Edits to a minibinder against a DUF6378 domain-containing protein

Target, a DUF6378 domain-containing protein: MKYKYLKGSADYFNGHEDAVLAVKSATSGKIHYLSADYAGRDKDIEKAGDIVIAHREPVTDDDLNWRIISTEALITERGSRYGKFKDGAEIMRSLKRVMHDAEGWNNLTASQKEALDMIQHKIGRILNGDPTYDDSWKDIAGYATLIVNELNEEVR

Starting binder: SNLTDEEAEAAFDTSMDVLHEMVMSGELTYEQKDQATDLMYQLGDANKLGVFNVPKDVIRERFRELFGL

The two are predicted to dock like this:
Amino acid sequence: MKYKYLKGSADYFNGHEDAVLAVKSATSGKIHYLSADYAGRDKDIEKAGDIVIAHREPVTDDDLNWRIISTEALITERGSRYGKFKDGAEIMRSLKRVMHDAEGWNNLTASQKEALDMIQHKIGRILNGDPTYDDSWKDIAGYATLIVNELNEEVR
Amino acid sequence: SNLTDEEAEAAFDTSMDVLHEMVMSGELTYEQKDQATDLMYQLGDANKLGVFNVPKDVIRERFRELFGL
Repeated sequence: MKYKYLKGSADYFNGHEDAVLAVKSATSGKIHYLSADYAGRDKDIEKAGDIVIAHREPVTDDDLNWRIISTEALITERGSRYGKFKDGAEIMRSLKRVMHDAEGWNNLTASQKEALDMIQHKIGRILNGDPTYDDSWKDIAGYATLIVNELNEEVR
Repeated sequence: SNLTDEEAEAAFDTSMDVLHEMVMSGELTYEQKDQATDLMYQLGDANKLGVFNVPKDVIRERFRELFGL
């Protein structure tokens, strides 16, 4: 089942495939996992003074049909030039798919996944654009540095 | 009012920057950004998402609407 994540890290739901909420008990400090089928859960959480630390909901058909307001004339005119932009987006999708399909992807933290996704996006910009434009190269270096700094911040 | 490939690519890149900023601020999780990114790539058209040639604040509101924020 595909989920949209509304609050907190998805890592809270590892091993809890049917849970939509991770809630920290105000009394025990323990994390509890609640399913979508729990009616009245929001009121019970509020009454107990518990803290929602992660929240996700199933992706709906409406979510998949998400529409941002667009101008129909603008879409029609750009359709004739759409091919190059679509080719660039397909490069970026393909790079993301290869990374996410690797078994090692599941061992990464959320920050590591985010950094790699931004790096692959900038790789796509370089491949579809002018490789001598150095802003994409600087961005790649920046995202990699963010992770190096994060790893070093563990008491170094 | 024809858009160049560069203008279309810039809008897509700006939207990715907005999503990244929302993750770094804690407004979105990585998984929410990943979902939005997949939608953007599947559509292959920043115009259908309504994110072309609009301010970052409008782009943020589009993504808030997607996630019920």

All structures and effects on binding described here were computed, not measured.

The first trial changed Y to F at position 41 in helix 2 and L to N at position 49 in helix 3, and the predicted effect was neutral. F41 gave up a hydrogen bond to target H121 but still packed against target M92 and R93, suggesting that the hydroxyl was dispensable. N49 lost contact with target W66. The starting design remained the current lead.

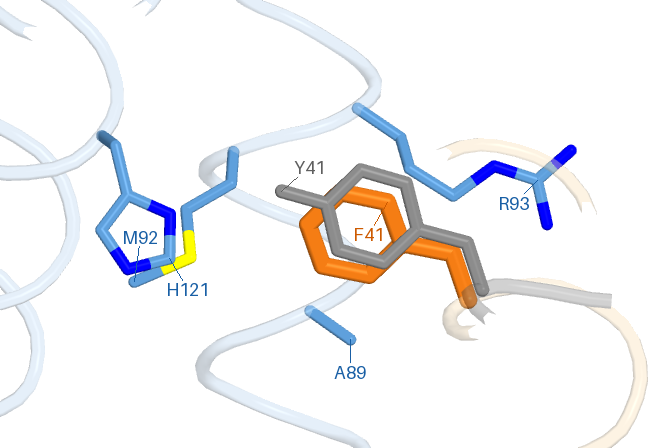
Y to F at position 41 near target A89, M92, R93 and H121, with the old side chain gray, the new one orange and target residues blue. The close-ups each come from a single predicted structure, whose polar contacts are dashed; the discussion ignores those that don't recur across predictions.

Changing E to R at position 9, K to E at position 33 and R to K at position 62 ranked far worse, with no reliable binding pose. Binder E9 in helix 1 had formed a salt bridge with target R125, and K33 in helix 2 one with target E114. Both reversals probably turned attraction into repulsion.

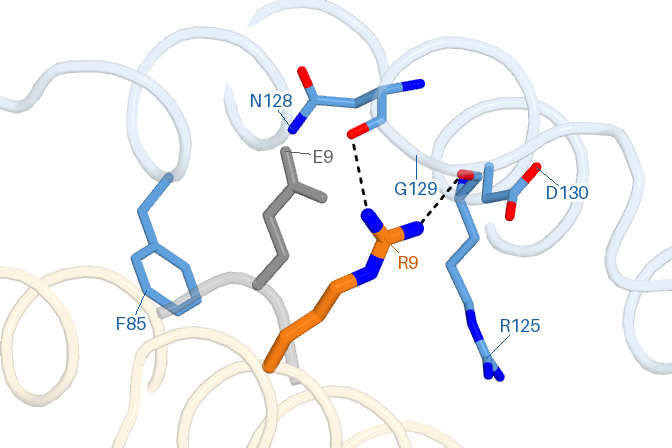
E to R at position 9, with target F85, R125 and N128.

The third trial made two helix 2 edits, Q to W at position 35 and Q to E at position 42, and ranked better. Neither residue at 35 had a stable target contact, and E42 only grazed target K86 and R93. The binder shifted, bringing its E9 against target F85, but the contacts did not clearly explain the gain. This became the current lead.

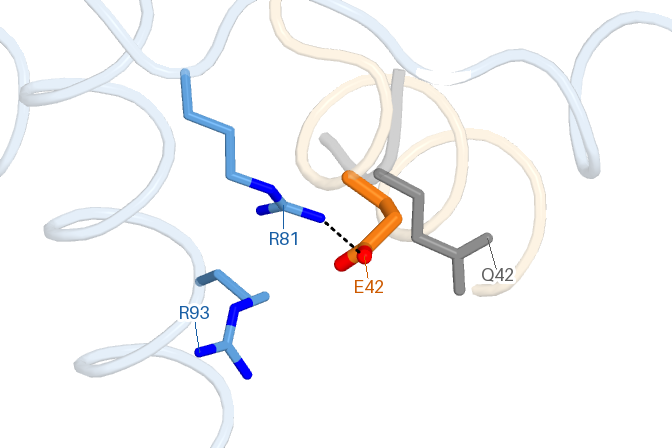
Q to E at position 42, with target R81 and R93.

For D to E at position 34, Y to L at position 41 and L to I at position 49, the predicted effect was negative. E34 kept the salt bridge to target K96 but lost a backbone hydrogen bond, and I49 reached target F85. L41 met target A89 instead of M92, R93 and H121, suggesting that leucine could not cover the same surface as a ring.

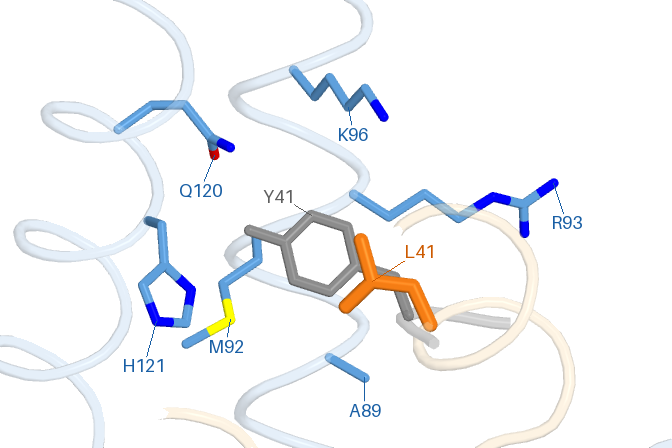
Y to L at position 41, with target A89, M92, R93 and H121.

Next came E to D at position 6, M to L at position 16 and R to K at position 62, which together ranked higher. In helix 1, D6 and the unedited E9 gained salt bridges to target K84, a plausible source of the improvement. L16 still packed on target M118 and H121, and K62, in helix 4, on target W66 and I68. All three edits entered the current lead.

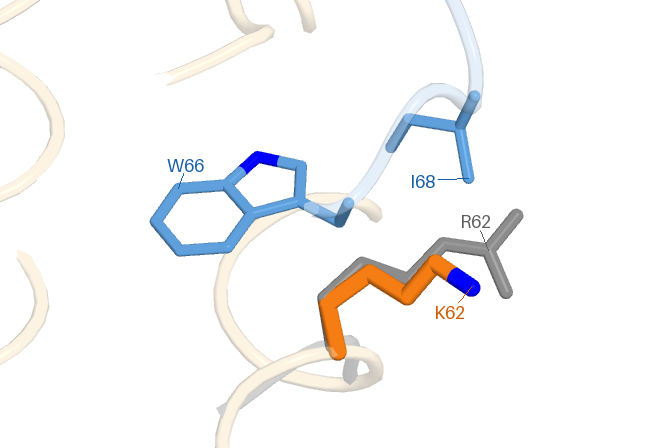
R to K at position 62, with target W66 and I68.

The sixth trial, S to E at position 1 and D to Y at position 38, ranked lower. The binder's N-terminal residue had little target contact either way. In helix 2, Y38 traded a salt bridge with target K96 for packing on target K2, so the lost charge pair was the likelier cause.

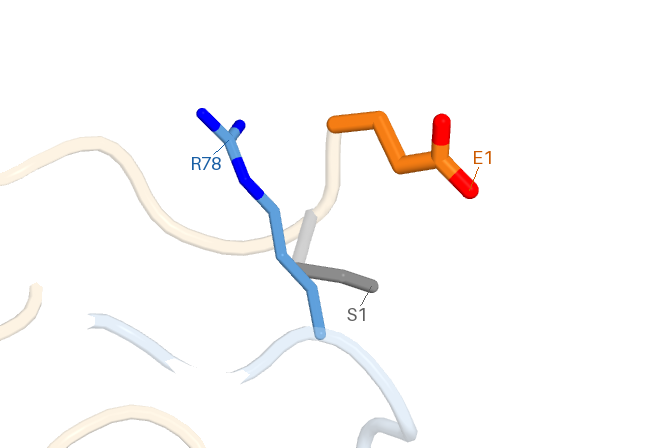
S to E at position 1, with target R78.

The ranking was essentially unchanged by S to E at position 15 in helix 1 and V to K at position 54 in a loop. The old residues had little or no target contact, and the new charges found no lasting partners. Neither edit was kept.

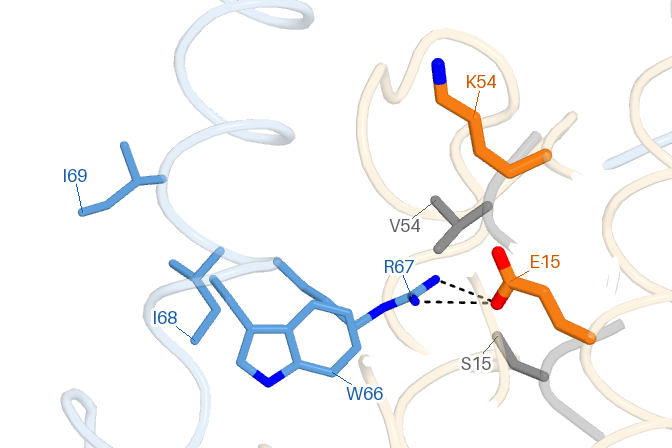
V to K at position 54 and S to E at position 15, with target W66, R67, I68 and I69.

Combining F to A at position 12, N to M at position 47 and I to V at position 59 had a strongly negative predicted effect. F12 in helix 1 had packed against target F85 and H121, whereas A12 reached only F85. Removing that ring probably mattered most, since loop position 47 only skimmed the target and position 59 in helix 4 stayed clear.

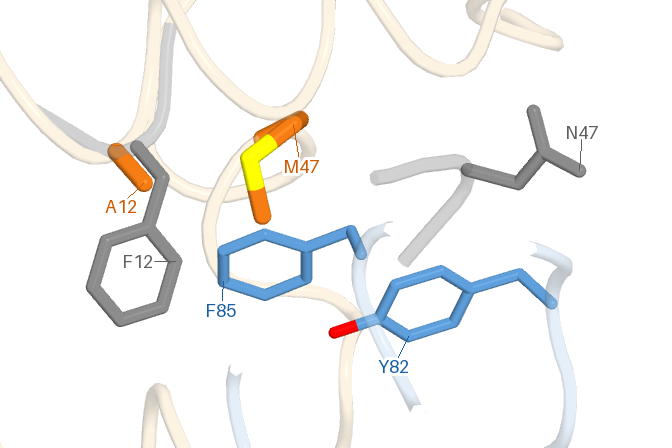
N to M at position 47 and F to A at position 12, with target Y82 and F85.

In the ninth trial, Y to V at position 41 and G to L at position 44, both in helix 2, ranked much lower. V41 kept only its packing on target R93, losing M92 and H121 along with hydrogen bonds to Q120 and H121. L44 gained contacts with target R81 and F85. The result again suggested that position 41 needed an aromatic side chain.

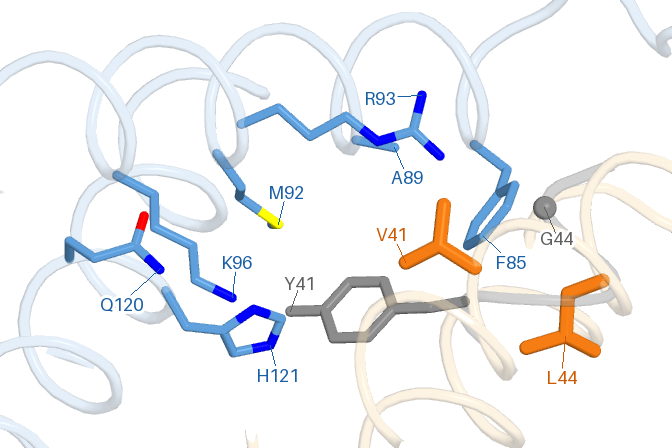
Y to V at position 41 and G to L at position 44, with target F85, M92, R93, Q120 and H121.

With L to F at position 16 and K to I at position 33, the design ranked far worse and could not be placed with confidence. A rigid ring may have crowded target M118 and H121, where L16 had fitted, and I33 could not form the salt bridge to target E114. Either could have been responsible.

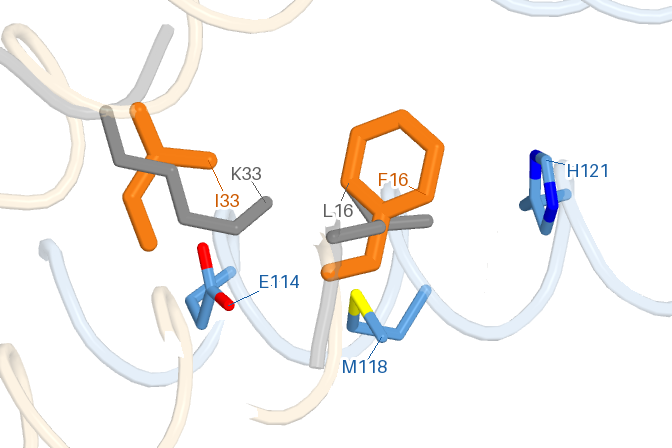
L to F at position 16 and K to I at position 33, overlaid on the earlier pose with target E114, M118 and H121.

The predicted effect of L to M at position 16 and N to G at position 47 was positive. The restored M16 packed on target H121. In the loop after helix 2, G47 formed a backbone hydrogen bond to target Y82, which N47 had lacked; glycine's flexibility may have allowed the approach. Binder A8 also moved onto Y82, and binder D5 hydrogen-bonded to the backbone of target G83. This became the current lead.

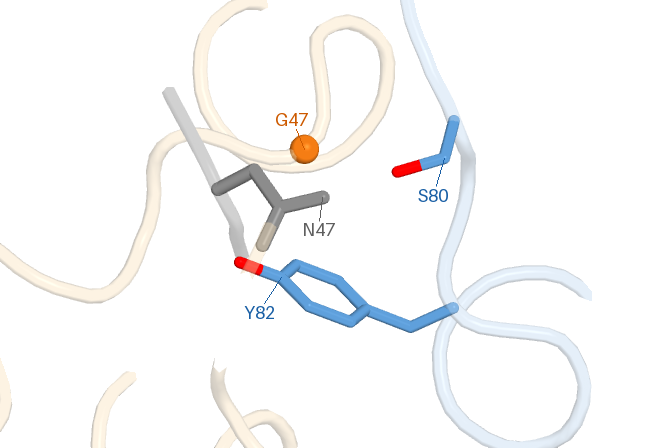
N to G at position 47, with target S80 and Y82.

Two helix 1 edits followed, D to F at position 17 and V to A at position 23, and the design ranked far lower. F17 lost the salt bridge to target K122 and hardly reached Y143, while A23 largely withdrew from target E114. Binder D13 also lost its bridge to K122. These losses apparently outweighed any relief from removing D17's negative charge near target D139.

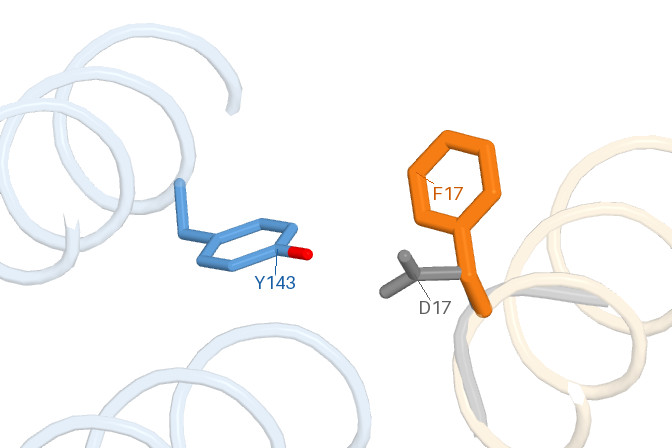
D to F at position 17, with target Y143.

The thirteenth trial, P to F at loop position 55 and K to N at position 62, ranked worse. F55 stayed off the target, and N62 gained packing on target W66 and I68, so local contacts did not explain the drop. The binder shifted, however, and its D5 and A8 lost their contacts with target G83 and Y82.

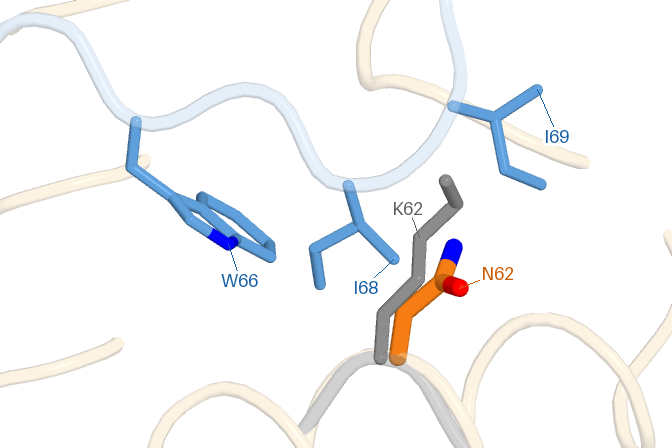
K to N at position 62, with target W66, I68 and I69.

Changing D to E at position 6 and M to F at position 16 gave a large negative predicted effect. E6 lost the salt bridge to target K84 and lay against Y133 instead. F16 still touched target H121, but the pose moved. Both designs carrying F16 had fallen sharply, consistent with a poor fit for the ring, although neither isolated it.

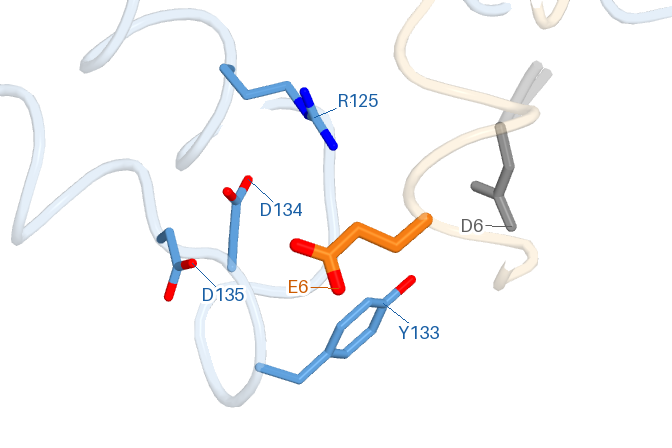
D to E at position 6, with target R125, Y133, D134 and D135.

A design with M to F at position 24, E to K at position 42 and L to F at position 66 ranked lower. F24 in helix 1 gained packing on target L146. However, K42 lost the contact that E42 had made with target L74, and F66 in helix 4 moved from target W66 to I69. The added hydrophobic bulk apparently did not compensate.

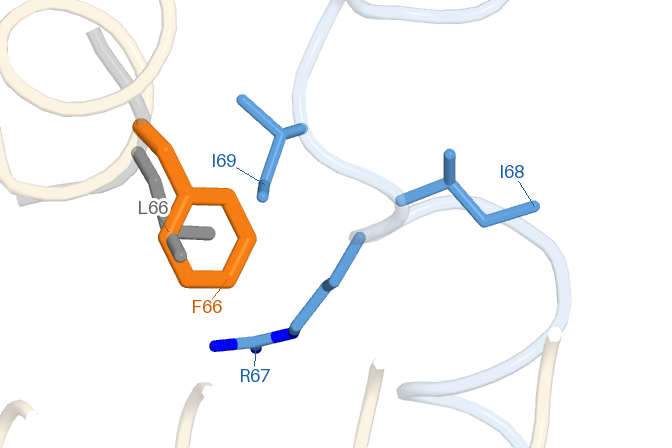
L to F at position 66, with target R67, I68 and I69.

For A to F at position 46 in helix 2 and F to W at position 67 in helix 4, the predicted effect was negative. F46 only brushed target F85, and W67 found no stable partner. The binder shifted and its E9 lost the salt bridge to target K84, so the larger rings may have disturbed the fit indirectly.

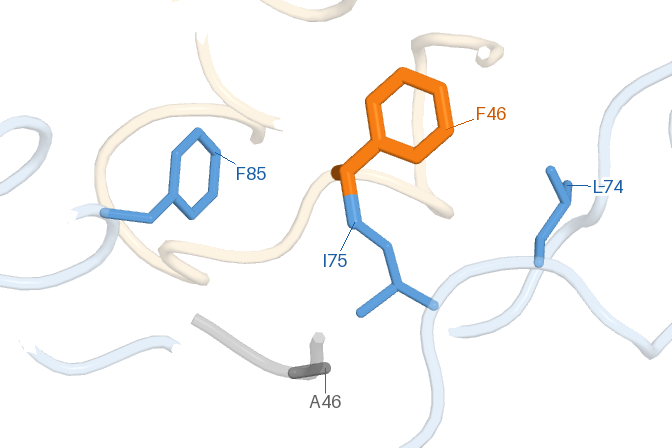
A to F at position 46, with target L74, I75 and F85.

The seventeenth trial changed F to Y at positions 63 and 67, both in helix 4, and ranked far worse. Y63 gained packing on target W66, and Y67 stayed off the target. Binder G47 and L49, however, lost contacts with target Y82. The hydroxyls may have upset the binder's own packing, but the edited residues' contacts left the drop unexplained.

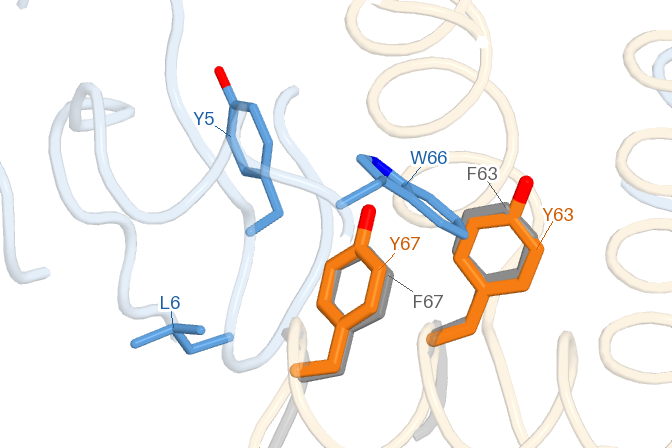
F to Y at positions 63 and 67, with target Y5, L6 and W66.

Combining L to Y at position 39, K to A at position 48 and L to A at position 49 ranked much lower. Y39 in helix 2 still packed on target W66, and K48 in helix 3 had only grazed target Y82. A49 lost the packing on target Y82 and F85 and the backbone hydrogen bond to Y82, making it the most plausible cause.

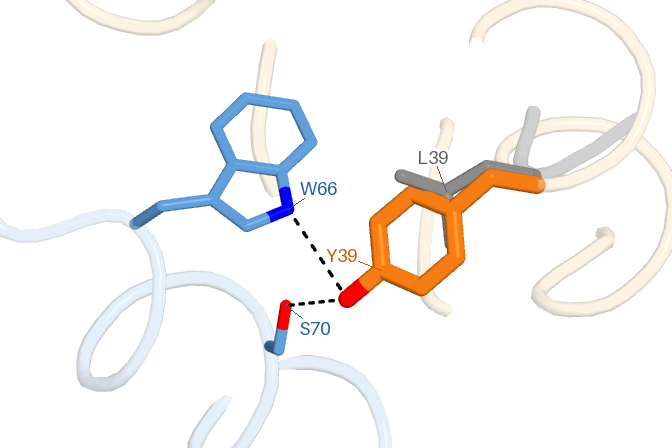
L to Y at position 39, with target W66 and S70.

The design with L to N at position 49 and E to L at position 65 ranked worse. N49 left target Y82 and F85, and L65 in helix 4 lost a backbone hydrogen bond to target R67. N49 had been tolerated in the first trial, when L49 lay against target W66, so the leucine may have become important only once it reached Y82.

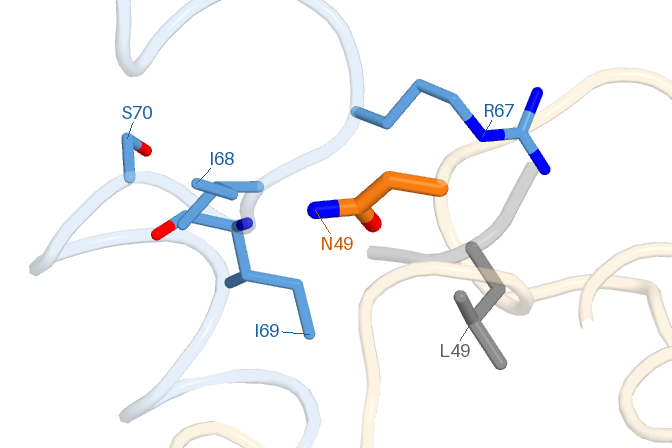
L to N at position 49, with target R67, I68, I69 and S70.

The best design came from the eleventh trial and ranked far better than the start, with a confidently predicted interface. It carried E to D at position 6, Q to W at position 35, Q to E at position 42, N to G at position 47 and R to K at position 62.

Final binder: SNLTDDEAEAAFDTSMDVLHEMVMSGELTYEQKDWATDLMYELGDAGKLGVFNVPKDVIREKFRELFGL

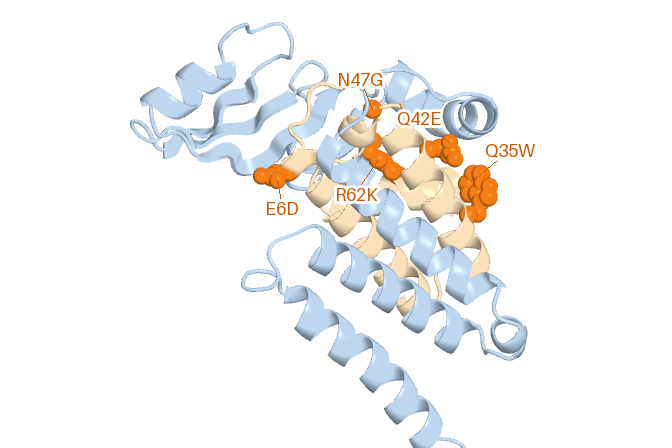
The final complex, with the target pale blue, the binder pale orange and side chains that differ from the start as orange spheres.

Overall, the predictions favored acidic binder residues facing the target's basic ones: D6 and E9 at K84, D13 at K122 and R125, D17 at K122, and D34 and D38 at K96. Binder K33 supplied the opposite charge for target E114. Between these charge pairs, they favored aromatic rings at binder position 12, against target F85 and H121, and position 41, against A89 and R93, with methionine or leucine at position 16 beside target H121. Binder G47 and L49 suited target Y82, while hydrophobic binder residues L39, L43, F52 and L66 covered target W66.

Because edits were always combined, these assignments remained inferences. The changes to avoid, on these predictions, were reversing or removing paired charges, shrinking the side chains at binder positions 12, 41 and 49, placing phenylalanine at position 16, and introducing tyrosines together at positions 63 and 67.